# Fitting an antibody to the helices and loops of a CRM domain

This site on a CRM domain-containing protein posed a problem of mixed chemistry. Acidic side chains lay among lysines, amides and a few hydrophobic residues, so a binder had to cover nonpolar surface while compensating nearby polar groups for the water they lost. All structures and outcomes here were predicted, with no affinity measurement behind them.

Target: MLTGKQRAFLRSIANGIKPITQIGKEGVTDAFLKQLGDALEAREIVKVTVLENSGLDVKDCANEVAQSLRAEFVQAIGSKFTIYRKSKDKPVISIPKK

Starting antibody Fv: VH: QVQLQESGPGLVKPSETLSLTCTVSGFSVTSYFLHWVRQAPGKGLEWLGVIFGEGNPYYNTPFTSRLTISVDTSKNQFSLKLSSVTAADTAVYYCARQSSGAFDHWGQGTLVTVSS VL: EIVLTQSPDFQSVTPKEKVTITCRASQSVDDFLHWYQQKPDQSPKLLIKHASELLSGIPSRFSGSGSGTDFTLTINSLEAEDAATYYCQQGFSRPRTFGQGTKLEIK

Structure prediction before any mutation:
């Protein structure tokens, strides 16, 4: 579980990254979760766009996707959300200590 | 018009498997997080689990060994199976749709009694 | 698991009075806290999502507030039809959990 300090740090990073993928009318599929999980392992922090035609609430989708991938919810702003998961083998983000 | 409706046997014998189906209309079963919740007579609400799409269900901890939630996309339904039931599993079972962060639509509920 | 504790468990109230129901979470749930009303032999009905967002069609006498661990549902002028059991529910983490419920009755 991230501390408030750690979460704030990740939000500052999230403001500066571009979405790497999107969720459309097919919703959140197993293939999507697998792809996003691989991206999390490589990048540790990823931003996703939730398209209007999905019918999904952005904040709700972000929280459920994060839990499905055992990742941390970072933020949801507008049509986009950001999640974080520390890489097992090759960490790239130096988050603040507790 | 969004609707969810539970169906299945109202009486199940101890040690057998409780099996329920939620038929949904007005939306695709693969487009929302879908939940099962139960309520023992005179008691509060107990969350059982969730499923999205055809993908990963997640079960509440006490039920991980006995509970299966699955989706049938061709029938626009999702289902609950709870094995090895006892009298403690007697409850009204609800299916519910998650939208906007909360359970915005619920089925009418179906009472399942576990008795010999 | 996040435990939600409601207070009071039961309250008998006079019509037109203000009623306050609290929900305390064992750890922060941000604003992923929702309120439901359940009348006898009926399904729960969503009243408020995300702590304070009143759903369309719900009377304006209902309001919600709070974030983090402490949340409040308020009924500003109680009506007879508000006699029901009220539940808070957190959607922040799995498993999802409900408060134990608060039953309101009319004097």
């Amino acid at each position: 579980m991230l501390t408030g300090k750690q979460r704030a740090f990740l939000r500052s990073i999230a403001n500066g990254i571009k979405p790497i993928t999107q969720i459309g009318k097919e919703g959140v599929t197993d293939a999507f979760l697998k792809q996003l999980g691989d991206a999390l392992e490589a990048r540790e922090i990823v931003k996703v766009t939730v398209l209007e035609n999905s019918g999904l609430d952005v904040k709700d989708c972000a929280n459920e996707v994060a839990q499905s991938l055992r990742a941390e919810f970072v933020q949801a702003i507008g049509s986009k959300f950001t999640i974080y998961r520390k890489s097992k083998d090759k960490p790239v983000i130096s988050i603040p200590k507790k | 018009q969004v609707q969810l409706q539970e169906s299945g046997p109202g009486l199940v014998k101890p040690s057998e498997t409780l099996s329920l189906t939620c038929t949904v209309s007005g939306f695709s079963v693969t487009s929302y997080f879908l939940h099962w919740v139960r309520q023992a007579p005179g008691k509060g609400l107990e969350w059982l689990g969730v499923i999205f799409g055809e993908g990963n269900p997640y079960y509440n901890t006490p039920f991980t060994s006995r509970l299966t939630i699955s989706v049938d996309t061709s029938k626009n339904q999702f289902s609950l199976k709870l094995s090895s039931v006892t009298a403690a599993d007697t409850a009204v079972y609800y299916c519910a749709r998650q939208s906007s962060g909360a359970f915005d639509h619920w089925g009418q509920g179906t009472l399942v009694t576990v008795s010999s | 698991e996040i435990v939600l504790t409601q207070s009071p468990d039961f309250q008998s109230v006079t019509p037109k009075e203000k009623v306050t129901i609290t929900c305390r979470a064992s750890q922060s749930v941000d604003d992923f806290l929702h309120w439901y009303q359940q009348k006898p032999d009926q399904s729960p009905k969503l009243l408020i999502k995300h702590a304070s967002e009143l759903l369309s069609g719900i009377p304006s006498r209902f309001s919600g507030s709070g974030s983090g661990t402490d949340f409040t549902l308020t009924i500003n002028s109680l009506e007879a039809e508000d006699a029901a059991t009220y539940y808070c529910q957190q959607g922040f983490s799995r498993p999802r959990t409900f408060g134990q419920g608060t039953k309101l009755e009319i004097k």

The prefixes H: and L: mark the antibody's heavy and light chains, and unprefixed residues belong to the target. Numbering is sequential along each chain and follows no antibody scheme. Each trial made one mutation in the incumbent, the best design up to that point, and was judged against it.

## The light chain and the helix around Asn63

Trial 1, L:Phe92 to Ser, gave a poorer predicted binder. This CDR-L3 residue had hydrogen-bonded to Asn63 and Gln67 through its backbone. Serine has the same backbone groups, so the ring may have helped position the loop, but the variant could not be placed reliably enough to tell.

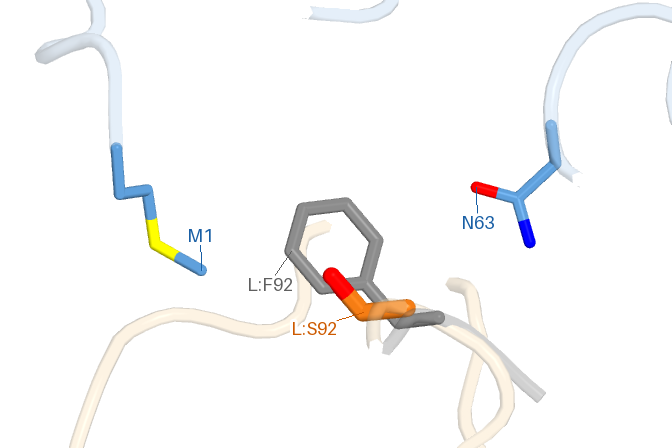
L:Phe92 to Ser is shown near Met1 and Asn63, with the old side chain gray, the new one orange and target residues blue. Throughout, dashed lines are the polar contacts of just the one model drawn; the description keeps to bonds found in a majority of the models.

In trial 2, L:Arg96 to Phe also made a poorer predicted binder. The arginine had formed a salt bridge with Glu64 and a hydrogen bond to Gln67. The new complex was uncertain, but a phenyl ring can supply neither interaction, which probably explained the loss.

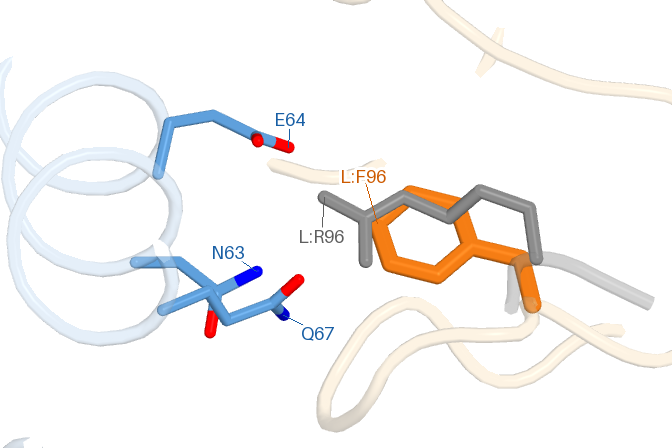
L:Arg96 to Phe is shown with Asn63, Glu64 and Gln67.

Trial 3 changed L:Arg94 to Lys, and the result was a poorer predicted binder. Arginine had paired with Glu64 while lying against Gln67 and hydrogen-bonding to it. No dependable arrangement emerged for lysine. Since the charge was preserved, the reach and multiple hydrogen-bond donors of the flat guanidinium group may have mattered.

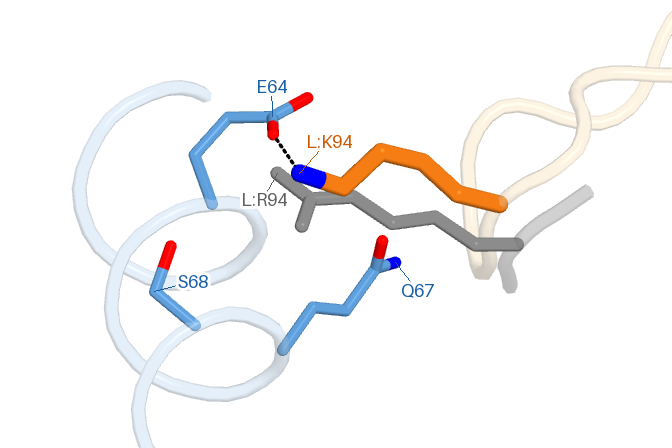
L:Arg94 to Lys appears beside Glu64, Gln67 and Ser68.

L:Phe32 to Tyr, in trial 4, produced a poorer predicted binder. The CDR-L1 ring had rested against Lys59 and Asn63. An added hydroxyl needs room and a polar partner, and perhaps lacked them here, though the variant's contacts remained unresolved.

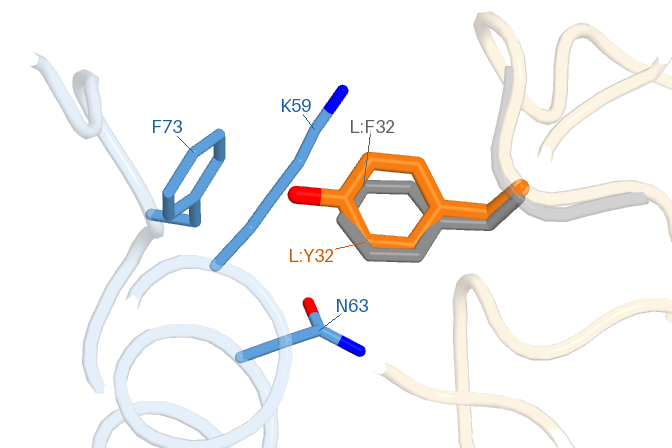
L:Phe32 to Tyr is overlaid on the incumbent's pose, with Lys59, Asn63 and Phe73.

## Heavy-chain loops near the aspartates

Trial 5, H:Asn56 to Glu, yielded a poorer predicted binder. This CDR-H2 asparagine had only grazed Asp30 and Leu33. A carboxylate could be unwelcome beside an acid and a hydrophobic side chain, but there was no trustworthy model in which to check that.

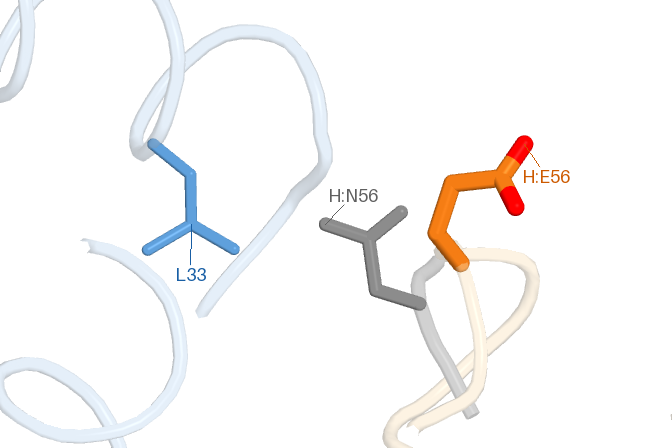
H:Asn56 to Glu is drawn with Leu33.

With H:Gly101 to Lys in trial 6, the design was again a poorer predicted binder. The CDR-H3 glycine had made marginal contact with Asp57 and Asp60, and the variant's placement was unclear. Nearby acids did not guarantee a benefit from positive charge: lysine may have been too bulky, or the loop may have needed glycine's backbone freedom.

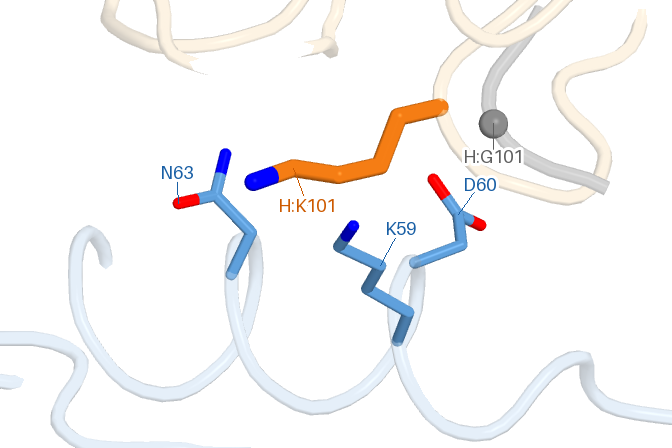
H:Gly101 to Lys is overlaid on the incumbent's pose, with Lys59, Asp60 and Asn63.

## CDR-L3 and CDR-L1 along the helix

Trial 7, L:Gly91 to Ser, left predicted binding about the same, and the incumbent stayed. Glycine's backbone had hydrogen-bonded to Asn63. A small side chain seemed tolerable, although the model was too uncertain to show whether that bond survived.

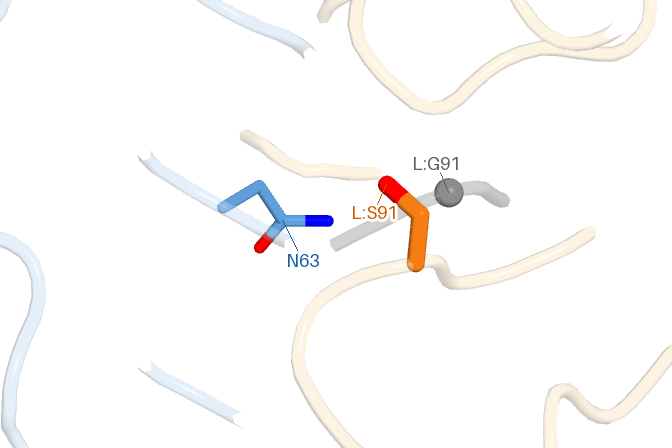
L:Gly91 to Ser is shown next to Asn63.

In trial 8, L:Arg96 to Val gave a poorer predicted binder. Its contacts could not be established, but valine cannot replace arginine's bonds to Glu64 and Gln67. Both a large and a small hydrophobic residue had now lost here, suggesting that the position needed its polar chemistry.

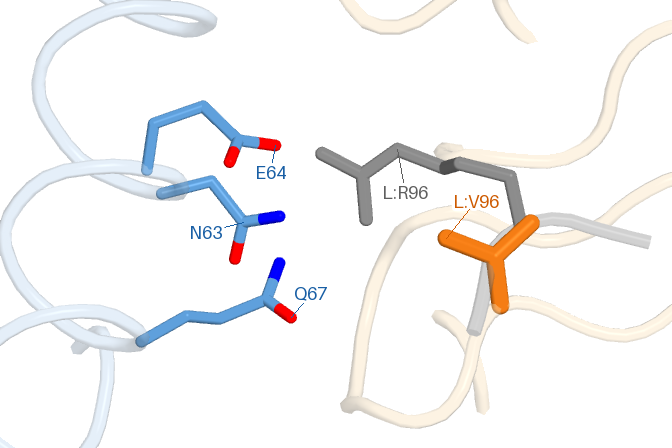
L:Arg96 to Val appears with Asn63, Glu64 and Gln67.

Trial 9 changed L:Phe92 to Tyr and produced a poorer predicted binder. The fate of the backbone bonds to Asn63 and Gln67 was unknown because the complex was poorly defined. Together with the serine result, this implied that an aromatic ring alone was insufficient, but the contacts did not explain the preference for phenylalanine.

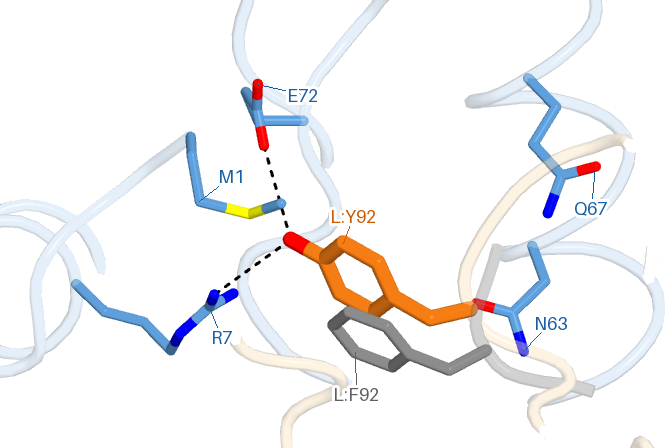
L:Phe92 to Tyr is drawn with Met1, Arg7, Asn63, Gln67 and Glu72.

L:Asp31 to Arg made trial 10 a poorer predicted binder, so the starting design remained the incumbent. Aspartate had formed a salt bridge with Lys59. Although no reliable structure resulted, reversing the charge probably exchanged attraction for repulsion.

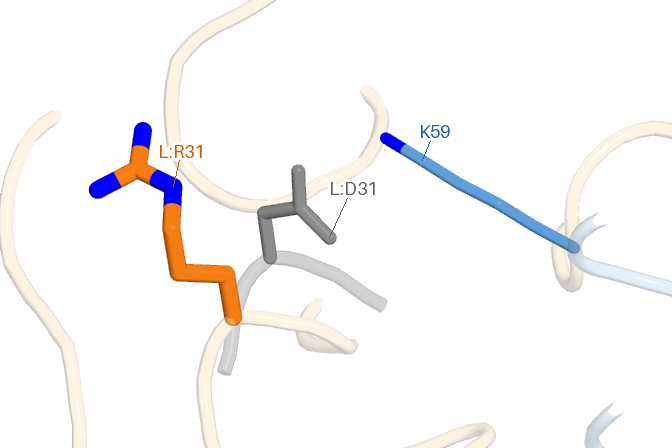
L:Asp31 to Arg is shown beside Lys59.

## Within CDR-H3 and CDR-H2

Trial 11, H:Ala102 to Gly, gave a far better predicted binder and became the incumbent. Alanine had made no consistent target contact, and glycine merely brushed Asp60. The gains appeared elsewhere: H:Tyr32 settled against Leu56 and H:Phe52 against Leu33, although H:Glu54 also approached the like-charged Asp30. Removing a methyl group may have relieved crowding or freed CDR-H3 to bend, letting the neighboring loops reach hydrophobic surface.

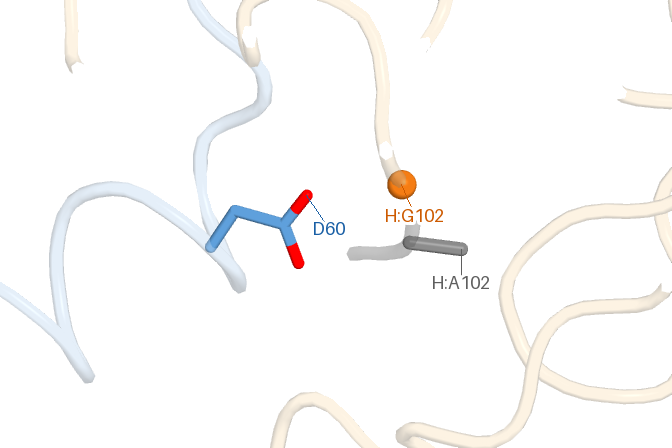
H:Ala102 to Gly is shown with Asp60.

Trial 12 added H:Pro57 to Thr, and this better predicted binder took over as incumbent. Neither residue touched the target steadily. However, H:Phe33 gained contact with Cys61 and H:Glu54 hydrogen-bonded to the backbone of Asp30, while L:Gly91 lost its bond to Asn63. Proline's ring restricts backbone rotation, so its replacement plausibly let CDR-H2 adjust.

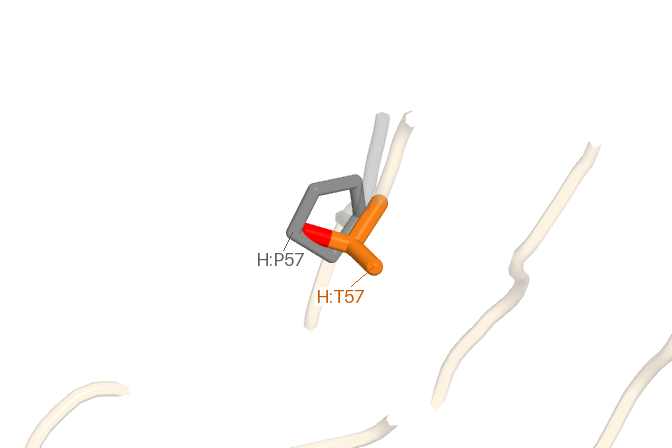
H:Pro57 to Thr is shown with no target residue close enough to draw.

## Around Glu64

In trial 13, L:Arg94 to Ser made a far poorer predicted binder. In the incumbent, arginine had formed a salt bridge with Glu64, lain against Gln67 and hydrogen-bonded to Ser68. Serine only skimmed Gln67. New contact between H:Phe33 and Asp60 and a restored L:Gly91 bond to Asn63 did not compensate. Alongside the lysine result, this suggested that arginine's shape mattered as well as its charge.

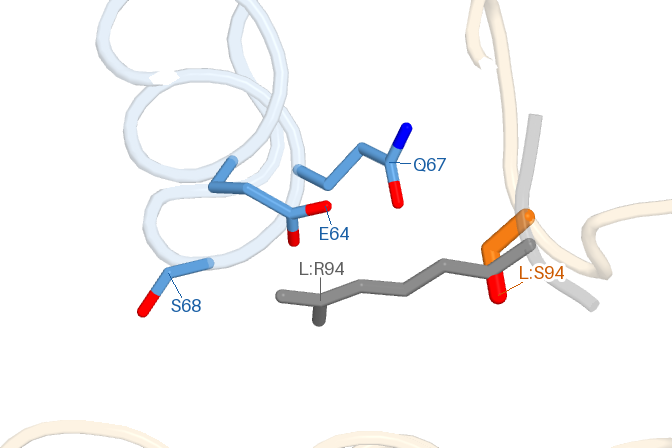
L:Arg94 to Ser appears with Glu64, Gln67 and Ser68.

Trial 14, H:Phe33 to Leu, was also a far poorer predicted binder. The CDR-H1 ring had spanned Val28, Leu56, Cys61 and Glu64, whereas leucine retained only Glu64. H:Tyr32 also left Leu56, and H:Ser31 and H:Glu54 lost their bonds to the backbones of Lys25 and Asp30, respectively, although the light chain gained hydrogen bonds. The broad ring apparently seated the surrounding loops in a way that a smaller hydrophobic residue could not.

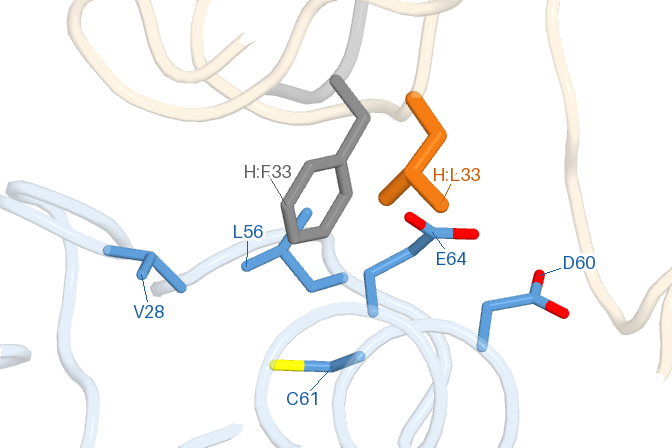
H:Phe33 to Leu is drawn among Val28, Leu56, Asp60, Cys61 and Glu64.

## CDR-H2 beside Val28 and Asp30

H:Gly53 to Thr, in trial 15, gave a poorer predicted binder. Glycine had scarcely reached Val28, while threonine leaned on Thr29 and hydrogen-bonded to Asp30. The light chain gained hydrogen bonds too, and H:Glu54 moved away from Asp30's charge. Yet H:Glu54 lost its bond to that residue's backbone, and H:Phe33 lost Cys61. The branched side chain may have made its contacts at the expense of the overall fit.

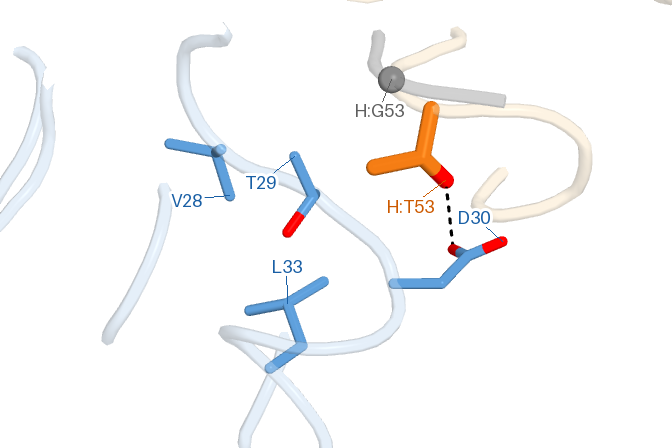
H:Gly53 to Thr is shown with Val28, Thr29, Asp30 and Leu33.

Trial 16 changed H:Gly55 to Ser, yielding a better predicted binder that became the incumbent. Glycine had had no stable partner on the target, but serine hydrogen-bonded to Asp30 through both its backbone and its hydroxyl. The backbone of H:Glu54 also bonded to Asp30, H:Asn56 settled onto Leu33, and L:Gly91 regained Asn63. A small neutral donor probably suited the aspartate because it supplied the kind of hydrogen bond otherwise provided by water.

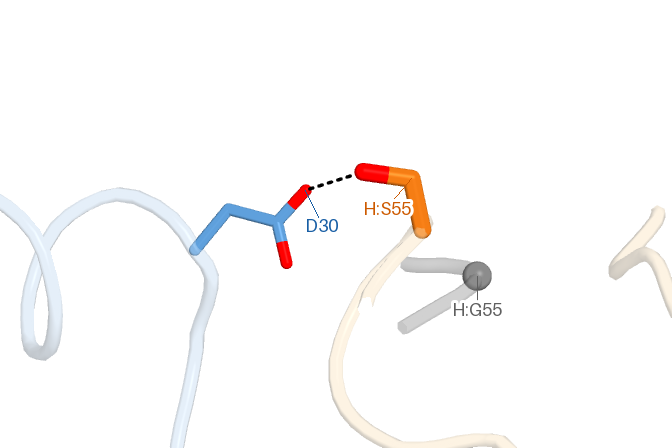
H:Gly55 to Ser appears beside Asp30.

In trial 17, H:Phe52 to Tyr produced a far poorer predicted binder. Phenylalanine had covered Val28 and Leu33. Tyrosine instead lay against Gly27 and Val28 and hydrogen-bonded to the latter's backbone. Despite further new bonds to Glu64 and Gln67, CDR-H1 lost contacts: H:Ser31 with Lys25, H:Tyr32 with Leu56, and H:Phe33 with Val28. Satisfying the hydroxyl may have shifted the heavy chain off its hydrophobic seat.

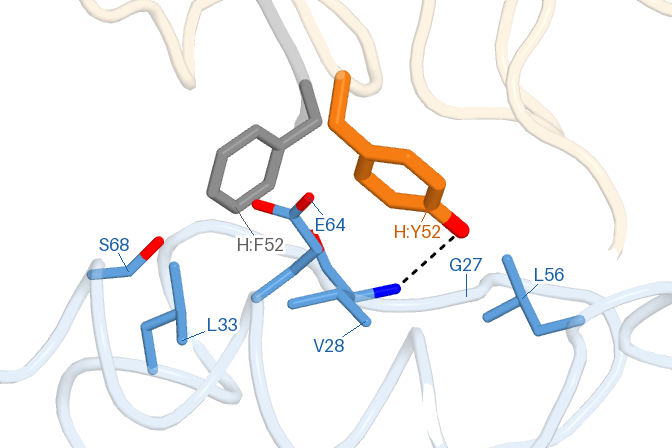
H:Phe52 to Tyr is drawn with Gly27, Val28, Leu33, Leu56, Glu64 and Ser68.

## The interface as a whole

The best design carried H:Ala102 to Gly, H:Pro57 to Thr and H:Gly55 to Ser. It was a far better predicted binder than the start, and its interface was modelled with confidence.

Final design: VH: QVQLQESGPGLVKPSETLSLTCTVSGFSVTSYFLHWVRQAPGKGLEWLGVIFGESNTYYNTPFTSRLTISVDTSKNQFSLKLSSVTAADTAVYYCARQSSGGFDHWGQGTLVTVSS VL: EIVLTQSPDFQSVTPKEKVTITCRASQSVDDFLHWYQQKPDQSPKLLIKHASELLSGIPSRFSGSGSGTDFTLTINSLEAEDAATYYCQQGFSRPRTFGQGTKLEIK

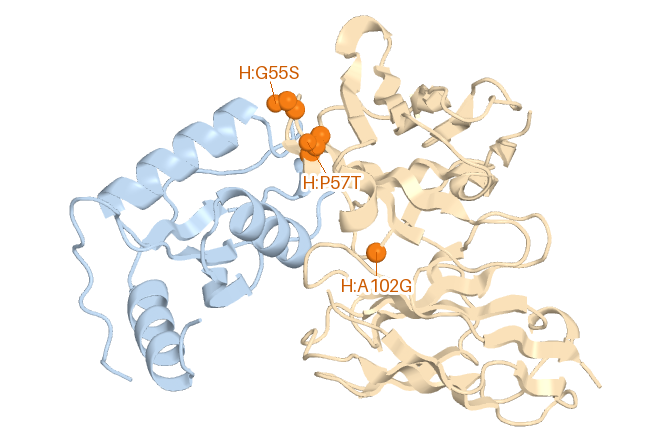
The whole final complex is shown with the target pale blue, the binder pale orange and the side chains that differ from the start as orange spheres.

Along the charged helix, the predictions favored specific complementary partners: arginines at L:94 and L:96 for Glu64 and Gln67, and aspartate at L:31 for Lys59. They preferred phenylalanine at L:32 and L:92. In the final model, H:Gln98, L:His50 and the backbone of H:Gly101 also hydrogen-bonded to Asp60.

Over Val28, Leu33 and Leu56, the predictions favored broad nonpolar rings at H:33 and H:52, with a small hydrogen-bond donor at H:55 for nearby Asp30. They also favored glycine at H:53, H:101 and H:102 and threonine over proline at H:57, probably because these let the loops settle.

The changes to avoid, by these predictions, were replacing either arginine, reversing the charge facing Lys59, adding an acid at H:56, shrinking H:Phe33, and adding a hydroxyl to the rings at H:52, L:32 or L:92. New hydrogen bonds were favored only where the heavy chain's existing packing survived.